Designing a minibinder against glutaredoxin 3

The surface that this binder covers on bacterial glutaredoxin 3 is mostly helical, with exposed tryptophans, phenylalanines and a proline bordered by charged side chains. The binder, 77 residues long, lays its second and third helices across it.

Target sequence: MTRIEIYSSPFCPFCWQARWLLHRKGVKAVKIPIRMYLGIKLPTRNLRQMVERSGGDHTVPQIFVDGKYLGTEEHLEQLEASGQLDDILQGRRPAPDPGV

Starting binder: HESPNERELIRVRDASRAVLAQPNPALSDVDRQVRAGVAAVRRLLKQDGRSPRVQPLAEELTFEIGRLFDALMRLDQ

Predicted starting complex, target first:
Amino acid sequence: MTRIEIYSSPFCPFCWQARWLLHRKGVKAVKIPIRMYLGIKLPTRNLRQMVERSGGDHTVPQIFVDGKYLGTEEHLEQLEASGQLDDILQGRRPAPDPGV
Amino acid sequence: HESPNERELIRVRDASRAVLAQPNPALSDVDRQVRAGVAAVRRLLKQDGRSPRVQPLAEELTFEIGRLFDALMRLDQ
Repeated sequence: MTRIEIYSSPFCPFCWQARWLLHRKGVKAVKIPIRMYLGIKLPTRNLRQMVERSGGDHTVPQIFVDGKYLGTEEHLEQLEASGQLDDILQGRRPAPDPGV
Repeated sequence: HESPNERELIRVRDASRAVLAQPNPALSDVDRQVRAGVAAVRRLLKQDGRSPRVQPLAEELTFEIGRLFDALMRLDQ
């Protein structure tokens, strides 16, 4: 069973859309919160880890499959539209390499 | 003077409220409206996201998307 992680902030439509898509696929993703105060992401351990693991991307959401960087919400939607997402989430196909 | 992005946000906001006002909306209608809302916000960020007239509408639409998302989760159960 694959392990899906999603970094997410409140009041974030892209985060909601990503979580809904994962839910429709029957996947229980682990939500890693990115806290906000006055419109600013707080410089927590979660934020530092997300930025490191994404190669410098500060935006939310950021999705990981079995510890490997999958991408943002837009990338998740692209993989769904191309028919690849189910196989990736079920471990039948590897997540794309980070940097692609 | 309203830009095309302002008109689109108003239209999508109002359509979202109309779906939410239904006493028993179909899951497919709510899902479709969430997708329309997210697409409108994405276009805003790419094309016209800095307008002072657009920012409050974008926030209102984001609030409505949150309500639609909550409805999606309830209806899917």

All structures and outcomes here come from computation, and none has been measured in an experiment. Each round mutates the baseline, meaning the best design so far. Residues belong to the binder unless identified as the target's.

Problem 1. Gly66, on helix 3, only grazes target Trp16. What does Gly66Trp do?

Solution. It is predicted to weaken binding greatly, and the binder can no longer be placed reliably on the target. Glycine has no side chain, so a bulky indole probably finds too little room here. The starting design remains the baseline.

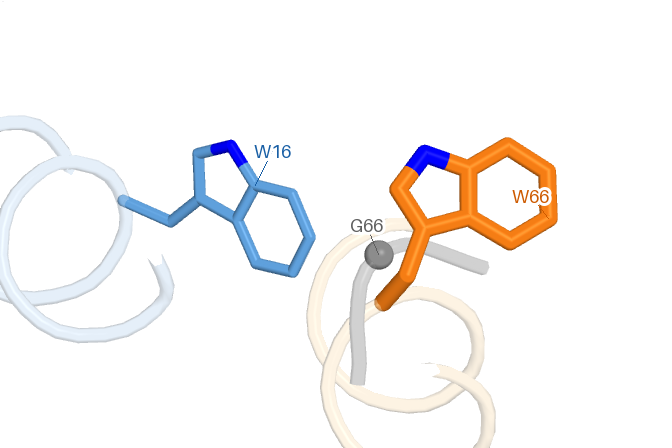
Gly66Trp beside target Trp16, with the old side chain in gray, the new one in orange and target residues in blue. These views use one predicted model apiece and draw its polar contacts as dashes; the discussion ignores those that don't recur across predictions.

Problem 2. On helix 3, Phe63 brushes target Phe11, and Leu72 rests against target Trp20. How do Phe63Glu and Leu72Ser fare together?

Solution. The pair is predicted to be strongly deleterious and is dropped. No trustworthy complex emerges. Both mutations put polar groups opposite aromatic rings, which may cost hydrophobic contact, but their effects cannot be separated.

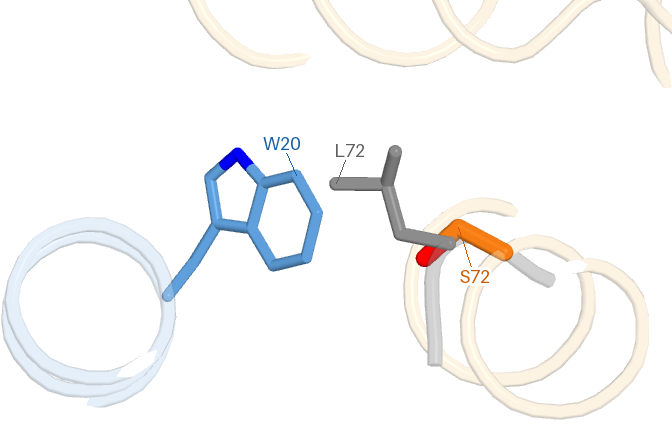
Leu72Ser near target Trp20, with the variant overlaid on the earlier design's pose.

Problem 3. Thr62, on helix 3, nestles among target Phe11, Pro13 and Trp16, while Leu72 meets target Trp20. What follows from Thr62Ala with Leu72Val?

Solution. Binding is predicted to weaken sharply, so the baseline stands. The bound arrangement is uncertain, though shortening both side chains could leave gaps against the target's rings.

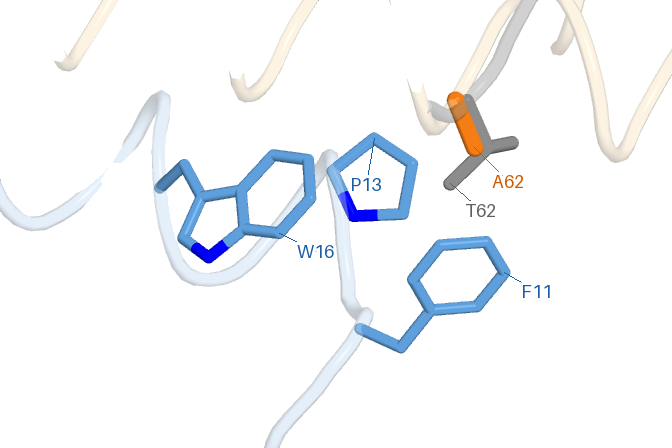
Thr62Ala superimposed on the earlier pose, with target Phe11, Pro13 and Trp16.

Problem 4. Asp31, on helix 2, forms a hydrogen bond with target Trp20. What is the effect of Asp31Glu?

Solution. This mutation is predicted to strengthen binding and enters the baseline. Glu31 keeps the hydrogen bond, lies against the same tryptophan and adds a salt bridge to target Arg24. One extra methylene apparently gives the carboxylate the reach it needs. Nearby, Arg35 pairs with target Glu77 and is no longer close to the like charge of target Arg24.

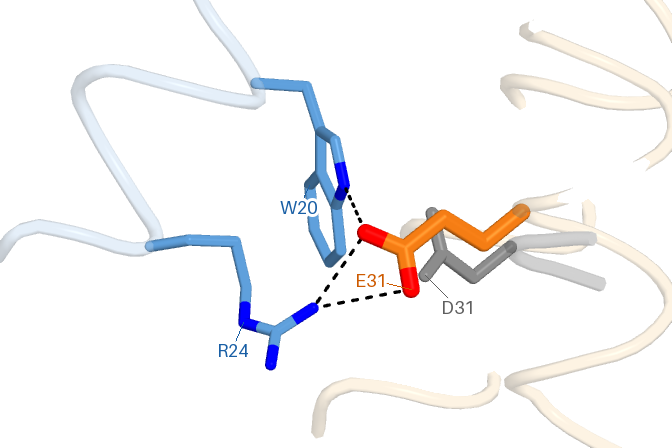
Asp31Glu with target Trp20 and Arg24.

Problem 5. Arg42, on helix 2, leans on target Phe14 and forms salt bridges with target Glu73 and Glu74. Asp76, on helix 3, touches target Trp20 and hydrogen-bonds to target His23. What happens with Arg42His and Asp76Met?

Solution. Together they are predicted to be highly deleterious, and neither is kept. The model settles on no dependable placement. Methionine cannot reproduce aspartate's hydrogen bonding, and a rigid histidine ring may fit poorly, so either could contribute.

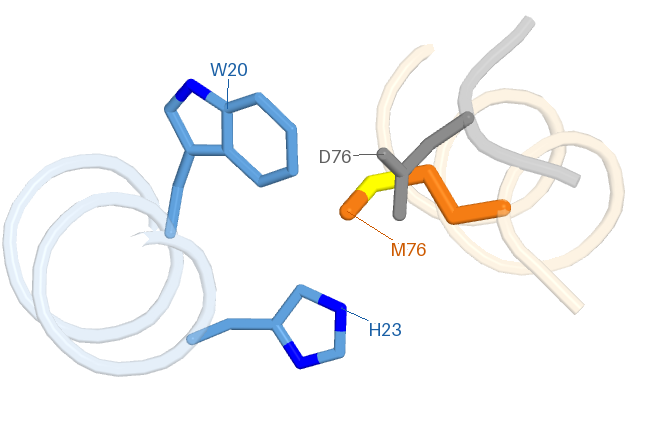
Asp76Met with target Trp20 and His23.

Problem 6. Gly66 lies just within reach of target Trp16, and Leu72 contacts target Trp20. How does Gly66Ile with Leu72Met compare with the baseline?

Solution. Much weaker binding is predicted, and the pair is discarded. There is no reliable structure to inspect. Crowding at position 66 would agree with round 1, although the methionine may also matter.

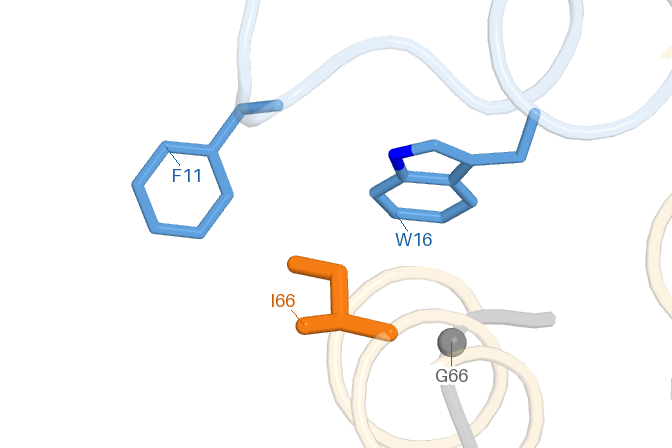
Gly66Ile with target Phe11 and Trp16.

Problem 7. Glu31 engages target Trp20 and Arg24, whereas Glu59, on helix 3, skims target Phe11. What do Glu31Leu and Glu59Leu do?

Solution. They are predicted to weaken binding greatly and are not adopted. Leu59 settles against target Phe11 and Phe69 reaches target Gln17, but Leu31 makes no lasting contact, and Arg35 loses its bridge to target Glu77. The lost polar interactions probably outweigh the added packing.

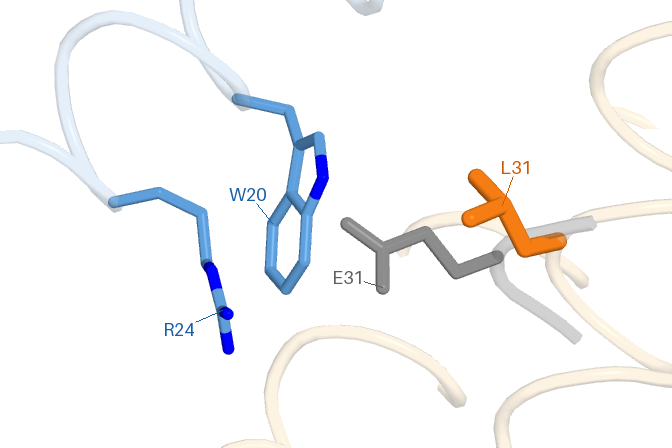
Glu31Leu with target Trp20 and Arg24.

Problem 8. Glu31 bonds with target Trp20 and Arg24, and Thr62 sits against target Phe11, Pro13 and Trp16. What comes of Glu31Phe plus Thr62Ile?

Solution. The combination is predicted to be severely deleterious, leaving the baseline as it is. The binder's position becomes uncertain. Phenylalanine cannot supply glutamate's polar bonds, and isoleucine may overfill the threonine's niche, but this round isolates neither effect.

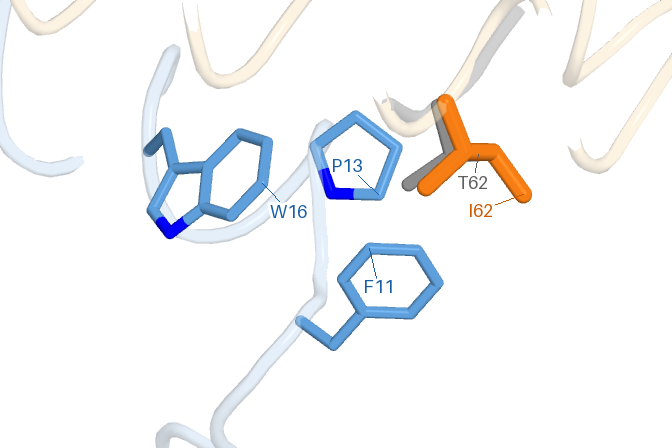
Thr62Ile laid over the earlier pose, with target Phe11, Pro13 and Trp16.

Problem 9. Leu27, on helix 2, makes glancing contact with target Arg24. How does Leu27Glu fare?

Solution. It is predicted to weaken binding a great deal and is set aside. Although an acid near an arginine might form a salt bridge, no credible complex results. The contacts do not explain the loss; perhaps leucine supports local hydrophobic packing.

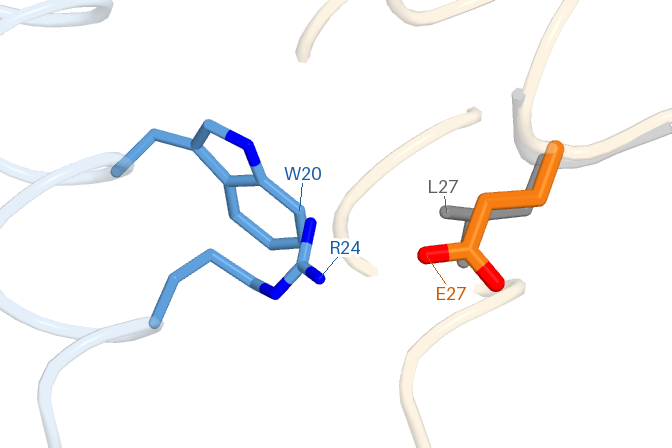
Leu27Glu overlaid on the earlier pose, with target Trp20 and Arg24.

Problem 10. Phe63 lightly touches Phe11, in a loop of the target. What does Phe63Trp change?

Solution. The mutation is predicted to be neutral, so Phe63 stays. Tryptophan makes fuller contact with target Phe11, which suggests that covering more of this ring brings little net reward.

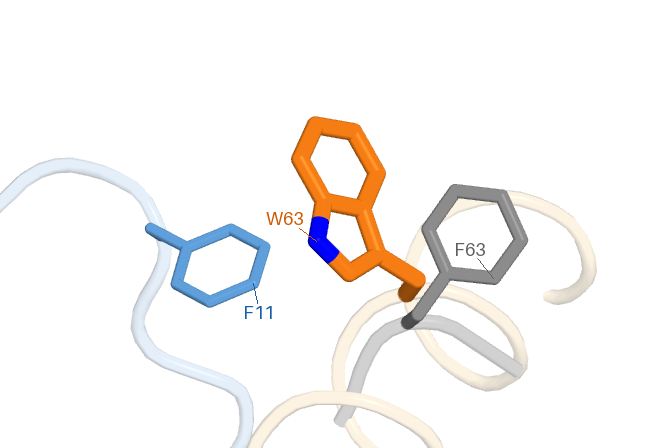
Phe63Trp with target Phe11.

Problem 11. Lys46, on helix 2, forms a salt bridge with target Glu74, while Asp76 contacts target Trp20 and His23. What is the result of Lys46Arg with Asp76Ser?

Solution. The pair is predicted to be beneficial, and both mutations are carried forward. Arg46 retains the salt bridge, and Ser76 still touches target Trp20 and hydrogen-bonds to target His23. Met73 now also meets that histidine. The smaller serine may let the helix sit closer, or arginine may pair better with the acid; neither can be credited alone.

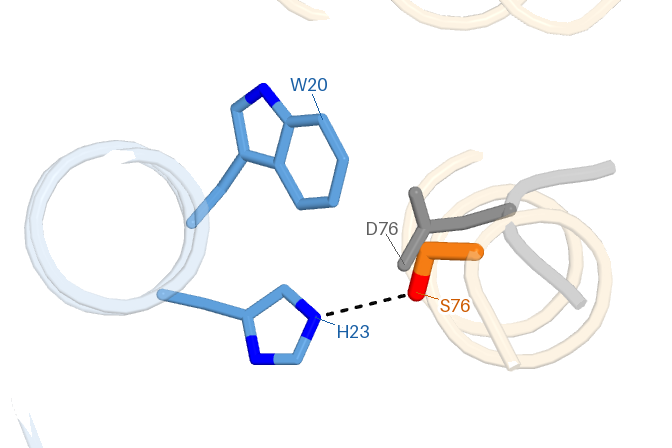
Asp76Ser with target Trp20 and His23.

Problem 12. Val41, on helix 2, grazes target Phe14. Phe69, on helix 3, lies across target Trp16, Arg19 and Trp20. What do Val41Met and Phe69Val do together?

Solution. Binding is predicted to weaken drastically, and both are rejected. The complex cannot be modelled with confidence. Valine probably cannot span two tryptophans as a phenyl ring does, though extra bulk at position 41 could contribute.

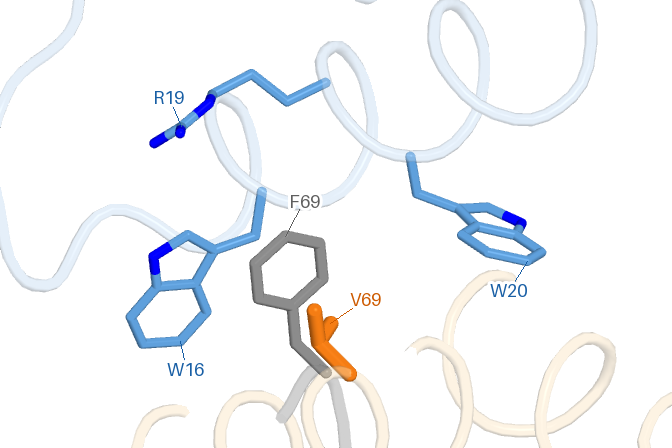
Phe69Val with target Trp16, Arg19 and Trp20.

Problem 13. Val38, on helix 2, fits against target Pro13, Phe14 and Gln17. What is the effect of Val38Thr?

Solution. It is predicted to be deleterious, so valine remains. Thr38 holds on only to target Phe14. Since threonine is nearly the same shape, the likely cause is a hydroxyl replacing a methyl in a largely nonpolar spot.

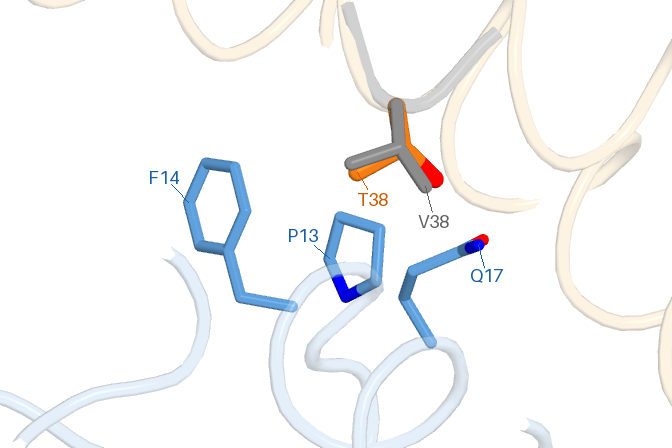
Val38Thr with target Pro13, Phe14 and Gln17.

Problem 14. Glu2, in a loop, has no persistent contact with the target, and Val34, on helix 2, just reaches target Gln17. How do Glu2Leu and Val34Phe fare?

Solution. They are predicted to strengthen binding, and both join the baseline. Phe34 presses against target Trp16, Gln17 and Trp20, while Leu27 gives up a contact with target Trp20. Leu2 stays out of the interface. A ring filling spare space beside the tryptophans is the plausible explanation, although Val34Phe is not tested alone.

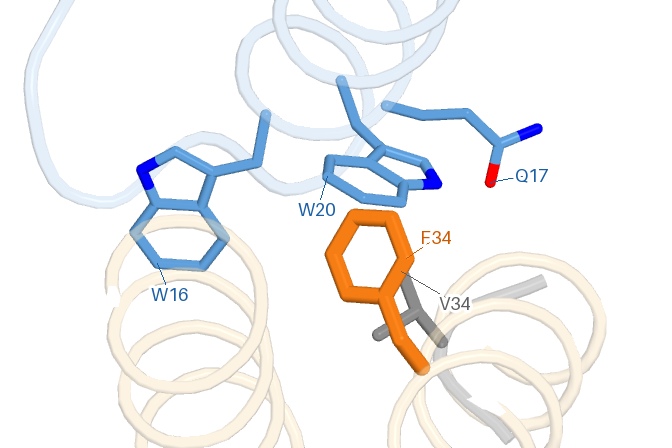
Val34Phe with target Trp16, Gln17 and Trp20.

Problem 15. Gly66 still makes only marginal contact with target Trp16. What does Gly66Val do in this baseline?

Solution. Weaker binding is predicted, and glycine is retained. Val66 does rest against target Trp16, so an added contact need not be a gain. As with tryptophan and isoleucine here, the side chain may hinder the close approach of helix 3.

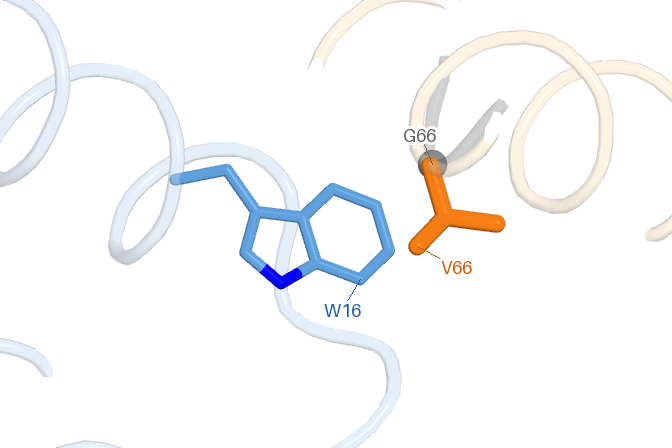
Gly66Val with target Trp16.

Problem 16. In the current baseline, Arg35 on helix 2 bridges to target Glu77 but again lies near the positive target Arg24. Glu59 brushes target Phe11. What follows from Arg35Glu with Glu59Asn?

Solution. The pair is predicted to be neutral and is not carried forward. Glu35 and Arg42 both form hydrogen bonds to target Gln17, while Asn59 remains peripheral. New hydrogen bonds and relief from repulsion may offset the lost salt bridge.

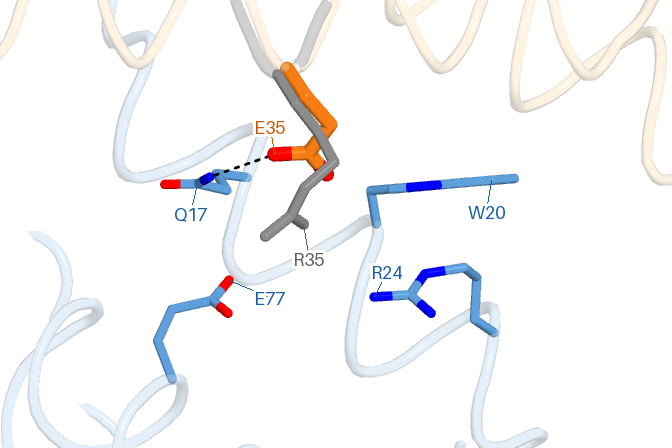
Arg35Glu with target Gln17, Trp20, Arg24 and Glu77.

Problem 17. Phe34 contacts target Trp16, Gln17 and Trp20, and Glu59 skims target Phe11. What happens with Phe34Ile and Glu59Ile?

Solution. This pair is predicted to be strongly deleterious, so the baseline holds. Ile34 misses both tryptophans and scarcely reaches target Gln17. Ile59 and Phe63 close in on target Phe11, but Phe69 trades target Arg19 for Gln17, and Met73 and Ser76 lose their interactions with target His23. Removing the ring plausibly unsettles the neighbouring interface.

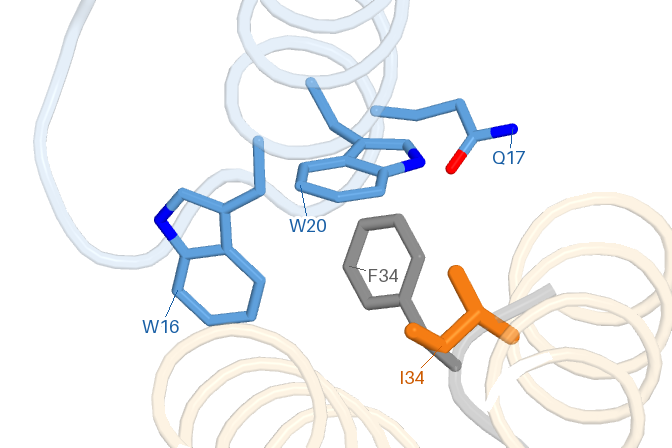
Phe34Ile with target Trp16, Gln17 and Trp20.

Problem 18. Arg42 touches target Phe14 and pairs with target Glu73 and Glu74, while Glu59 grazes target Phe11. How does Arg42Val with Glu59Ile compare?

Solution. Predicted binding is about unchanged, and neither mutation is adopted. Val42 keeps contact with target Phe14 without the salt bridges, Leu45 loses that ring, and Ile59 lies against target Phe11. Either the bridges contribute little or the new packing compensates. Because Glu59Ile is tolerated here, Phe34Ile is the likelier cause of the loss in round 17.

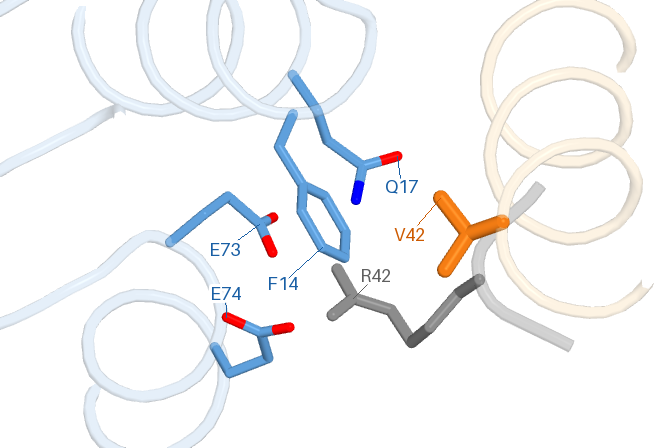
Arg42Val with target Phe14, Gln17, Glu73 and Glu74.

The best design overall is the baseline from round 14, carrying Glu2Leu, Asp31Glu, Val34Phe, Lys46Arg and Asp76Ser. Its interface is modelled with confidence, and it is predicted to bind far better than the starting design.

Final binder: HLSPNERELIRVRDASRAVLAQPNPALSDVERQFRAGVAAVRRLLRQDGRSPRVQPLAEELTFEIGRLFDALMRLSQ

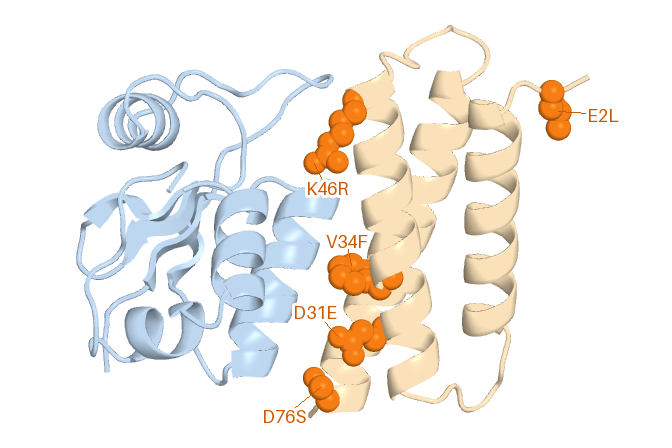
The whole final complex, with the target in pale blue, the binder in pale orange and side chains that differ from the start as orange spheres.

The predictions favor a binder that surrounds target Trp16 and Trp20 with aromatic rings at positions 34 and 69, supported by nonpolar Ile65, Leu72 and Met73. Around target Pro13, they favor compact side chains, with valine at 38 and threonine at 62. Much of this evidence comes from paired mutations, so individual contributions remain uncertain.

At the rim, the clearest preference is for glutamate at 31, long enough to reach both target Trp20 and Arg24. Arginine at 46, facing target Glu74, and serine at 76, facing target His23, are favored as a pair. Positions 35, 42, 59 and 63 accept some substitutions, though extra packing against target Phe11 brings no evident gain. The changes to avoid are added bulk at Gly66, an acid at 27, a hydroxyl at 38, a hydrophobic replacement for Glu31, and smaller side chains at 34, 69 or 72, where the binder covers the target's tryptophans.